Nanobody design against a KTSC domain-containing protein from Cyanophyceae

The site on this KTSC domain-containing protein posed a problem of mixed chemistry. Its largely helical surface set aspartates beside nonpolar side chains, so a binder had to cover hydrophobic surface while replacing the hydrogen bonds that carboxylates ordinarily make with water. All structures and outcomes here were computed, and remain plausible predictions untested by experiment.

Target sequence: MWKRLNSLDKYSLDCLPIDDCREFELDPAFEEKTIALSLNFFEWQKLERETSNPTIGNALKDTIIRLNLSLTQEEWQEIANSTAIPAVRVALESEGIVAKRNGWICVDSSCIDAIAYIPSESILKIRFNSSLVYQYYRVAESTFLDFCDAPSKGRFFNQHIKDCYNYRCC

Starting nanobody: QVQLVESGGGLVQPGGSLRLSCVASGFTFSYGSTNWFRQAPGKEREFVAGVLGYTGDTYYADSVKGRFTVSRDDAKNTVYLQMNSLKPEDTGVYYCKRRYSGLPVYLWGQGTQVTVSS

Computed backbone of the complex, before any changes:
Amino acid sequence: MWKRLNSLDKYSLDCLPIDDCREFELDPAFEEKTIALSLNFFEWQKLERETSNPTIGNALKDTIIRLNLSLTQEEWQEIANSTAIPAVRVALESEGIVAKRNGWICVDSSCIDAIAYIPSESILKIRFNSSLVYQYYRVAESTFLDFCDAPSKGRFFNQHIKDCYNYRCC
Amino acid sequence: QVQLVESGGGLVQPGGSLRLSCVASGFTFSYGSTNWFRQAPGKEREFVAGVLGYTGDTYYADSVKGRFTVSRDDAKNTVYLQMNSLKPEDTGVYYCKRRYSGLPVYLWGQGTQVTVSS
């Protein structure tokens, strides 16, 4: 009997920086992890198309709506890399396959050390090289994703973040 | 099979032009930014140009500003790099890099060779 997927926790993070700036590490000590996915028919079809995982394809031959999948950590990471389906992302975050919203992404910038985003709160966190942490409120996730991809974090910050949102220093 | 495929490279004389393409295969091109990088023999991979997925902002390395233009065609799942006034120092393998949908993990293409030589 599988537990329901957790909704993402609503919680307040302290303004203090998180000690570890690394992105996700795969945990090599674990061989397989079973995660319950409850997707609608179109989401299952999309998942099959966007991934090349044969276990998903074989499971869908016999399954209609709900499925408990037992895949390795590496296979779960490949799925995480291959799909945009929100319900899959939420499940993978809840099971520790991908970074939770309190994870910092270290960046190569002359003024910014790391960035983080809390989707449930629409809060963007920026840790500057001075070690000060700022929280920006009501920031869309699309803005955060572009920030992650911007070749110049400083230019993006000045154009799209600075003076555009309410904020506090932590 | 999900992949990025670069094309359009080749041999060209100094002052010439090339247009590179980065085509996403196996999924629709609707998310994430696309950044172009290049790597010359014996050197590290360096950023060239990019276009952000939501804002549409474009970025260029100082060495290519005014000569290169990045653009995209969402209907064809393609991002282009128009390279004008090519110089021998533009020689290298050009890669496109794109983030997977909504996740901070990236896909790289296999690369296309550009050689600028007399």
């Amino acid at each position: 009997m599988w537990k329901r997927l957790n909704s993402l926790d609503k919680y307040s993070l302290d303004c203090l920086p998180i000690d570890d700036c690394r992105e996700f590490e795969l945990d090599p000590a674990f061989e397989e992890k079973t995660i319950a996915l409850s997707l609608n028919f179109f989401e299952w079809q999309k998942l099959e198309r966007e991934t090349s995982n044969p276990t998903i394809g074989n499971a869908l031959k016999d399954t209609i709506i709900r499925l408990n999948l037992s895949l390795t950590q590496e296979e779960w990471q490949e799925i995480a890399n291959s799909t945009a389906i929100p319900a899959v992302r939420v499940a993978l975050e809840s099971e520790g396959i991908v970074a939770k919203r309190n994870g910092w992404i270290c960046v190569d910038s002359s003024c910014i050390d790391a960035i983080a985003y809390i989707p449930s709160e629409s809060i963007l966190k920026i840790r500057f090289n001075s070690s000060l942490v700022y929280q920006y409120y009501r920031v869309a996730e699309s803005t955060f994703l572009d920030f992650c991809d911007a070749p110049s974090k400083g230019r993006f910050f000045n154009q799209h973040i600075k003076d555009c949102y309410n904020y506090r220093c932590c | 099979q999900v992949q990025l495929v670069e094309s359009g490279g080749g041999l060209v004389q100094p002052g010439g032009s090339l247009r590179l393409s980065c085509v996403a295969s196996g999924f629709t091109f609707s998310y994430g930014s696309t950044n172009w990088f290049r790597q010359a023999p014996g050197k590290e991979r360096e950023f060239v140009a990019g276009v952000l997925g939501y804002t549409g902002d474009t970025y260029y390395a100082d060495s290519v500003k005014g000569r290169f233009t990045v653009s995209r065609d969402d209907a064809k799942n393609t991002v282009y790099l128009q390279m004008n006034s090519l110089k021998p120092e533009d020689t290298g393998v050009y890669y496109c890099k794109r983030r997977y949908s909504g996740l901070p993990v990236y896909l790289w293409g296999q690369g296309t060779q550009v050689t600028v030589s007399s």

Numbering is sequential along each chain and follows no antibody scheme. In the starting model, CDR2 lay across the target's D146, R155, F156 and H160, while binder residues S33, N35, R99 and Y106 surrounded target D149. Each candidate introduced mutations into the baseline, the best nanobody up to that point.

1. T to N at position 55 with Y to H at position 100 left predicted affinity about the same, and the baseline stood. N55 kept the backbone hydrogen bond to target D146 but lost threonine's side-chain bond, and neither it nor binder D57 still packed against target H160. In the shifted pose H100 reached target N81, which may have offset those losses.

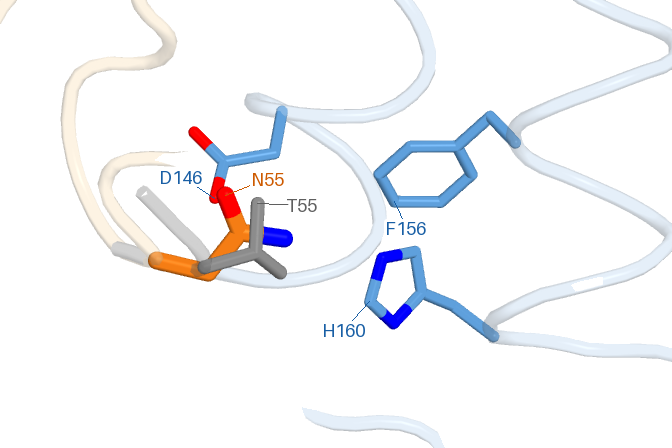
T to N at position 55, with the old side chain gray, the new one orange, and target D146, F156 and H160 blue. In every panel, a dashed line is a polar contact in that particular model; the description keeps to bonds found in a majority of the models.

2. Y to L at position 54, L to F at position 103 and Y to F at position 106 were together expected to reduce affinity. L54 lost packing against target L145 and D146, and F106 lacked the hydroxyl that had bonded to target D149. Binder N35 also lost its bond to that aspartate's backbone. These losses apparently outweighed the contacts F103 made with target A80, R89 and V98.

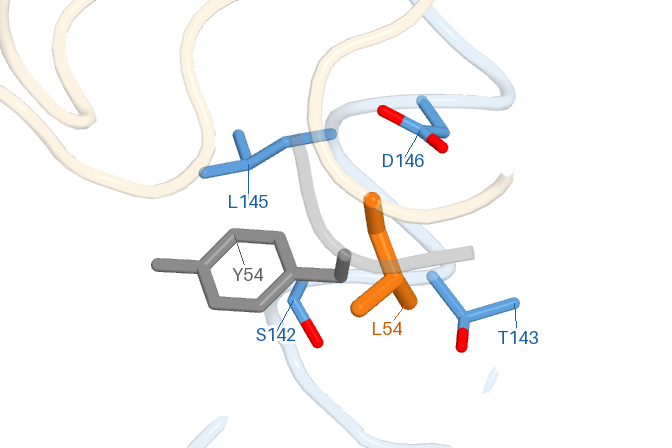
Y to L at position 54, beside target S142, L145 and D146.

3. Y to W at position 31, G to P at position 53 and Y to P at position 59 were disfavored by the calculation. Proline has no amide hydrogen, consistent with position 53 losing its backbone bond to target D146. P59 still met target P151 but no longer S152 or R155. Position 31 made no lasting contact in either form.

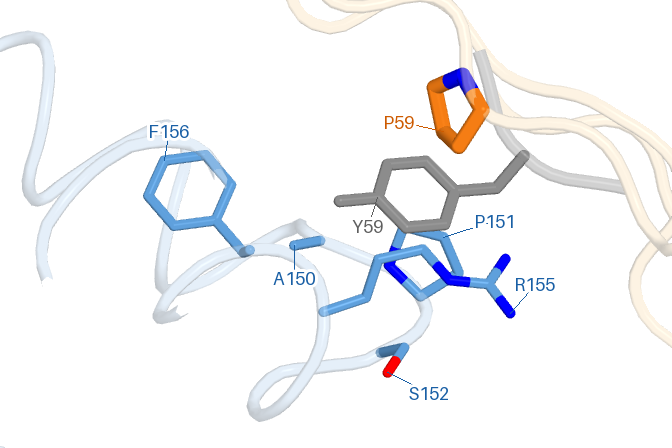
Y to P at position 59, near target P151, S152 and R155.

4. With L to Y at position 52, G to F at position 102 and V to Y at position 105, the candidate was predicted to bind much more weakly. No reliable pose emerged. L52 had nestled among target D146, D149, A150 and F156, where tyrosine may have been too bulky, though any of these enlargements could have contributed.

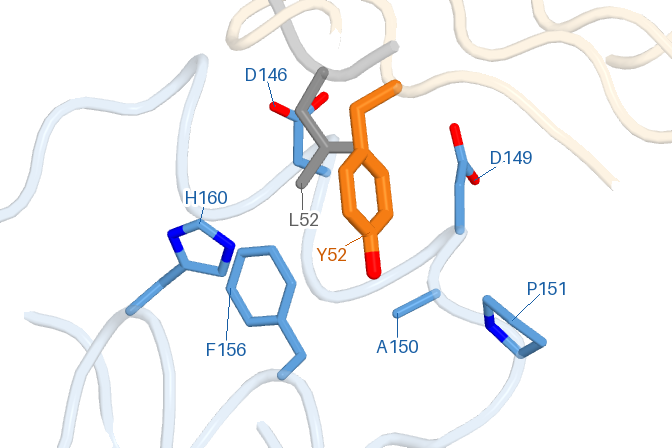
L to Y at position 52, with target D146, D149, A150 and F156.

5. Combining Y to N at position 54 with S to P at position 101 was expected to reduce affinity. Like leucine earlier, N54 preserved the backbone bond to target D146 but gave up packing against L145 and D146, suggesting that the ring mattered. Binder position 101 had no steady target contact, although proline could have altered the loop.

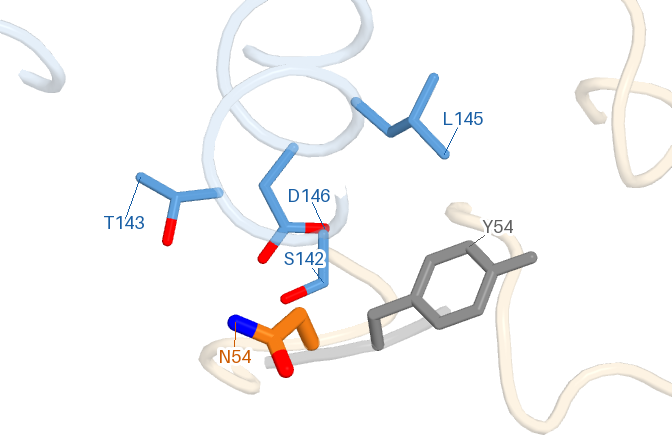
Y to N at position 54, alongside target S142, L145 and D146.

6. L to K at position 52, D to K at position 57 and S to W at position 101 were strongly disfavored by the calculation. The binder could not be placed with confidence. Plausible causes were burying a charge where leucine had packed and removing D57's hydrogen bond to target H160.

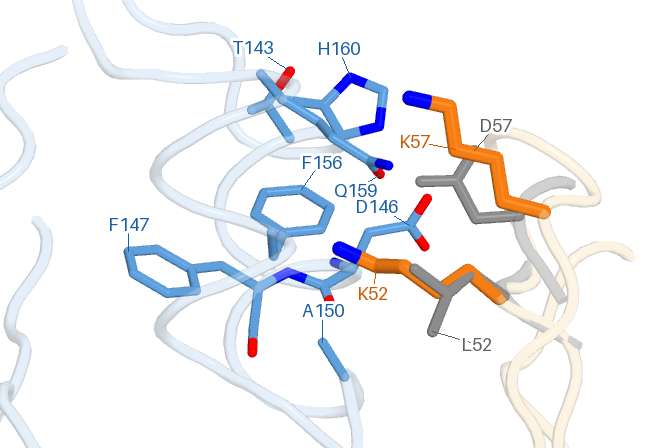
L to K at position 52 and D to K at position 57, overlaid on the earlier pose near target D146, F156 and H160.

7. L to F at position 103, alone, was expected to enhance affinity and entered the baseline. Leucine had only grazed target A80, N81 and R89, whereas phenylalanine packed against target N81 and R101 in a shifted pose. A flat ring can suit amide and guanidinium groups. This also pointed to the mutations at 54 and 106 as the likelier liabilities in candidate 2.

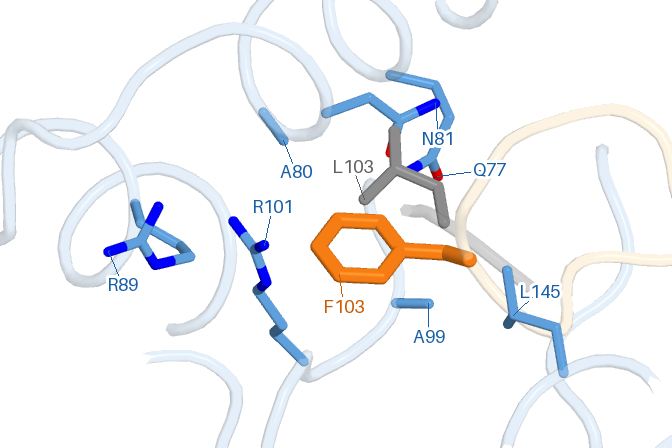
L to F at position 103, among target A80, N81, R89 and R101.

8. After F to Q at position 103, the nanobody was predicted to bind more weakly. Glutamine touched target V98 in place of N81 and R101. The effect appeared to spread: binder N35 lost its bond to target D149, and binder Y54 its packing against target L145 and D146, although some contacts formed elsewhere.

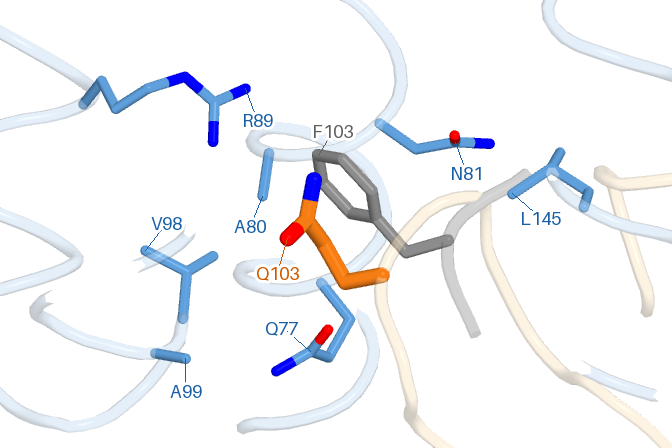
F to Q at position 103, near target N81, R89 and V98.

9. T to S at position 55, G to Y at position 102 and F to L at position 103 were expected to reduce affinity sharply. S55 retained both bonds to target D146 but, lacking threonine's methyl, lost contact with H160. Y102 met target N81, while L103 kept only target R101. Undoing the phenylalanine probably contributed, but the contacts did not fully explain so large a drop.

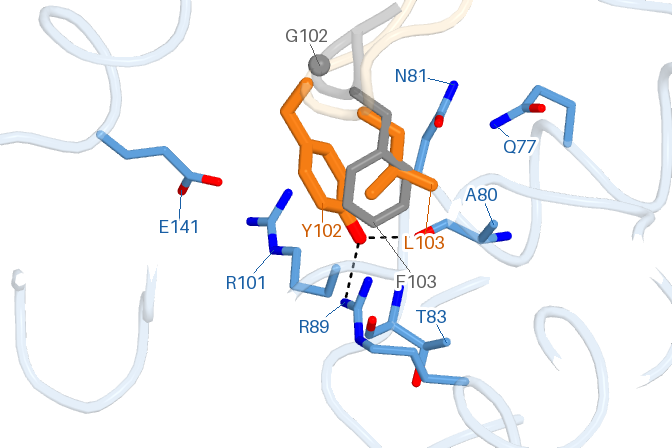
F to L at position 103 and G to Y at position 102, with target N81, R101 and E141.

10. T to L at position 58 with Y to T at position 100 was favored by the calculation, and both were carried forward. The pose shifted, and position 100 traded packing against target E74 for a hydrogen bond to target N81. Position 58 bonded to target R155 through its backbone as before. The small hydroxyl-bearing T100 offered the clearer explanation, but neither mutation was tested alone.

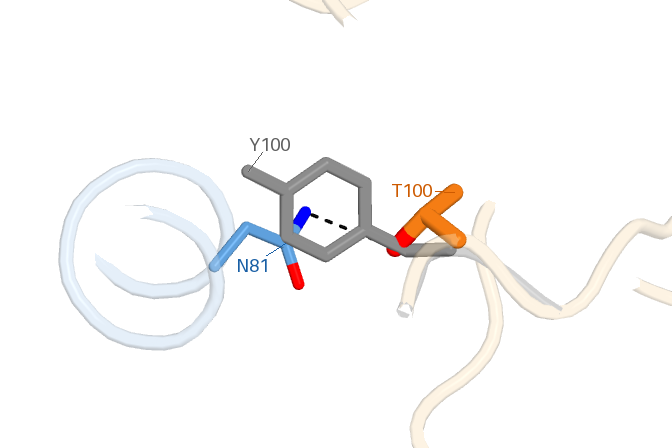
Y to T at position 100 beside target N81, with the old binder overlaid on the new pose.

11. R to K at position 99 gave a candidate predicted to bind far more weakly. Lysine preserved the salt bridge to target D149 but lost packing against L145. As the pose moved, some contacts formed, but binder N35, F103 and P104 lost theirs with target D149, R101 and C148, respectively. Charge alone was evidently insufficient, and arginine's longer, flat-ended side chain may have helped position the loop.

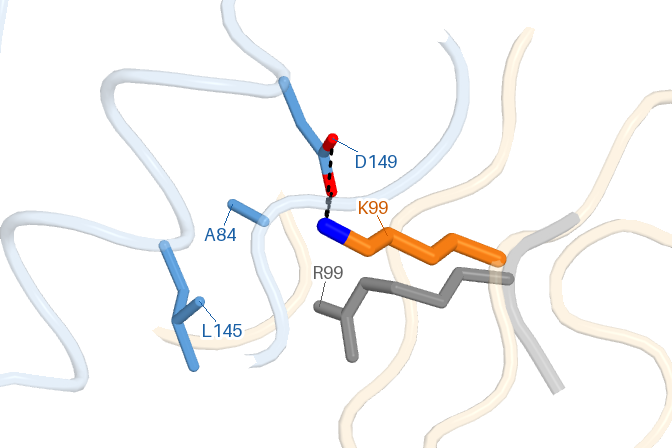
R to K at position 99 near target L145 and D149, with the old binder overlaid on the new pose.

12. With G to E at position 102, F to Q at position 103 and P to L at position 104, the candidate was predicted to bind more tightly and became the baseline. E102 and L104 both packed against target L145, with L104 also retaining C148. Q103 hydrogen-bonded to the backbone of target T83 and lay against R89. Glutamine had been disfavored in candidate 8, so either its new surroundings suited it or its neighbors outweighed its cost.

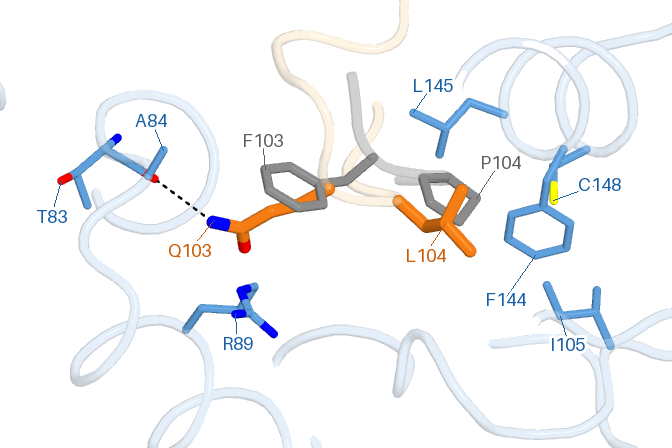
P to L at position 104 and F to Q at position 103, with target T83, R89, L145 and C148.

13. D to A at position 57, Y to T at position 59 and Y to E at position 106 were expected to reduce affinity greatly. The model found no dependable pose. The original side chains had engaged target H160, the P151 region and D149, respectively. Removing them together, and possibly placing a carboxylate beside D149, may have undermined the interface.

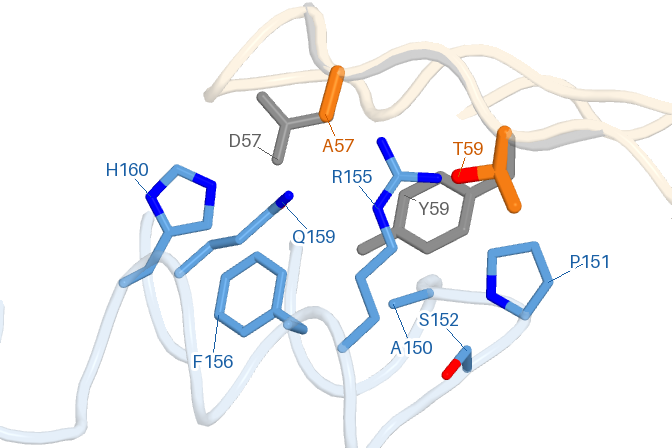
Y to T at position 59 and D to A at position 57, overlaid on the earlier pose near target P151, R155 and H160.

14. R to S at position 99, L to H at position 104 and V to N at position 105 were heavily disfavored by the calculation. S99 replaced the salt bridge to target D149 with a hydrogen bond. H104 reached target I105 and F144, but both positions lost target L145. N105 surrendered valine's packing against target A80, N81 and V98. Given candidate 11, losing arginine was a likely contributor.

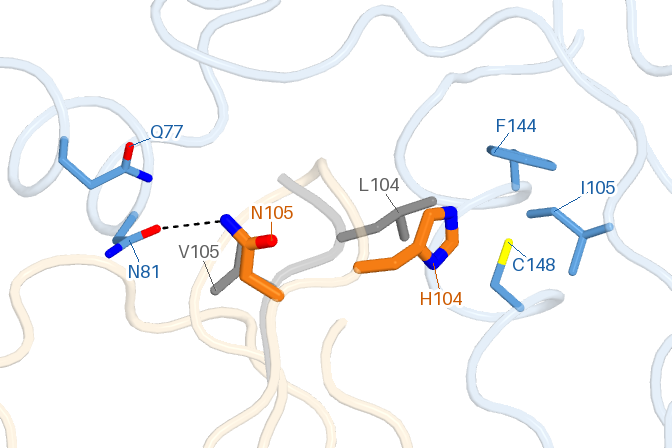
L to H at position 104 and V to N at position 105 near target N81, F144 and C148, with the old binder overlaid on the new pose.

15. Y to G at position 59 was expected to reduce affinity. Packing against target P151, S152 and R155 disappeared, the pose shifted, and binder L58 lost its backbone bond to R155. The ring probably both covered this target loop and steadied its own neighbor.

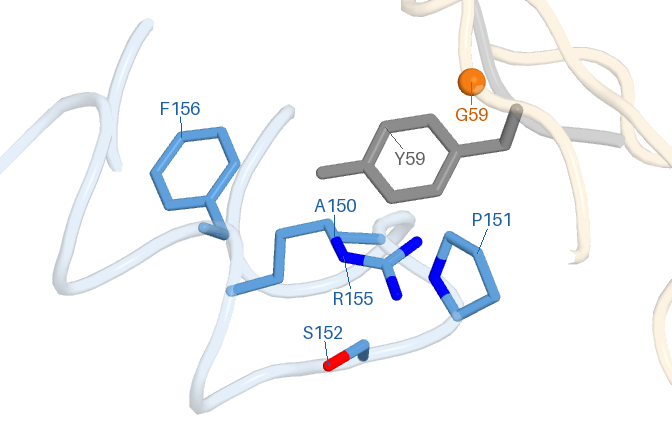
Y to G at position 59, beside target P151, S152 and R155.

16. Carrying L to V at position 52, R to E at position 99 and T to E at position 100, the candidate was predicted to bind much more weakly. Its pose was too uncertain to interpret. Repulsion between E99 and target D149 was a plausible cause, but could not be separated from shortening L52 or replacing T100.

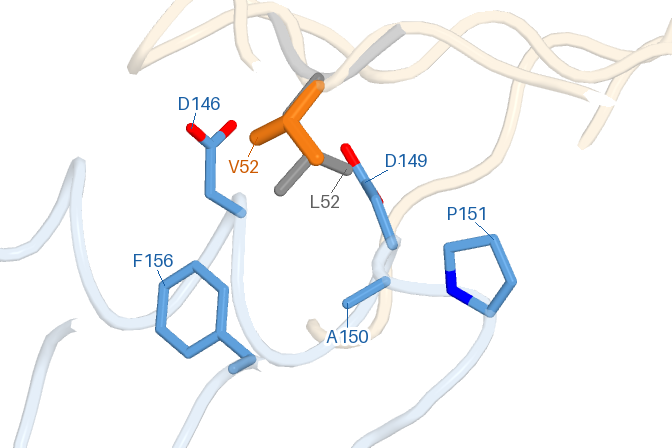
L to V at position 52, overlaid on the earlier pose near target D146, D149 and F156.

The best design was candidate 12: QVQLVESGGGLVQPGGSLRLSCVASGFTFSYGSTNWFRQAPGKEREFVAGVLGYTGDLYYADSVKGRFTVSRDDAKNTVYLQMNSLKPEDTGVYYCKRRTSEQLVYLWGQGTQVTVSS

It differed from the start by L58, T100, E102, Q103 and L104, had a confidently modelled interface, and was predicted to bind far more tightly.

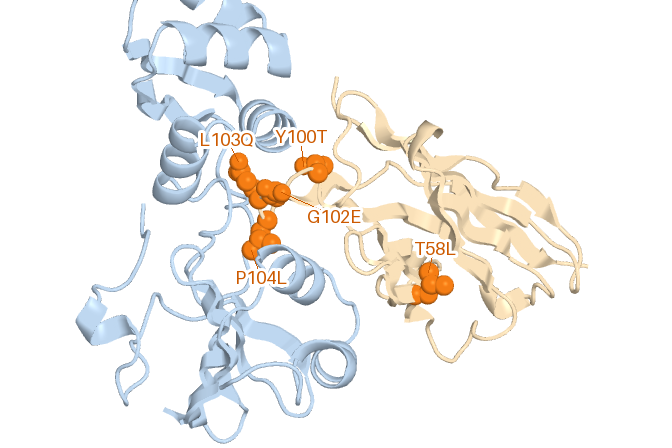
The final complex, with the target pale blue, the binder pale orange and side chains differing from the start as orange spheres.

Overall, the predictions favored a preserved polar core with added CDR3 packing. Target D149 was held by binder R99 and hydrogen bonds from S33, N35 and Y106, and target D146 by the backbone of binder positions 53 to 55 and the T55 hydroxyl. Binder L52, F47, Y54 and Y59 supplied aliphatic and aromatic cover, while D57 paired with target H160. Single mutations directly supported arginine at 99 and tyrosine at 59. In CDR3, the favored combination had a small hydrogen-bonding residue at 100, packing against target L145 from 102 and 104, and nonpolar valine at 105. Position 103 depended on context, with phenylalanine favored alone and glutamine only alongside other mutations. The calculation disfavored replacing R99, even with lysine, and combinations that replaced L52, put proline in CDR2, or removed the Y54 ring or Y106 hydroxyl.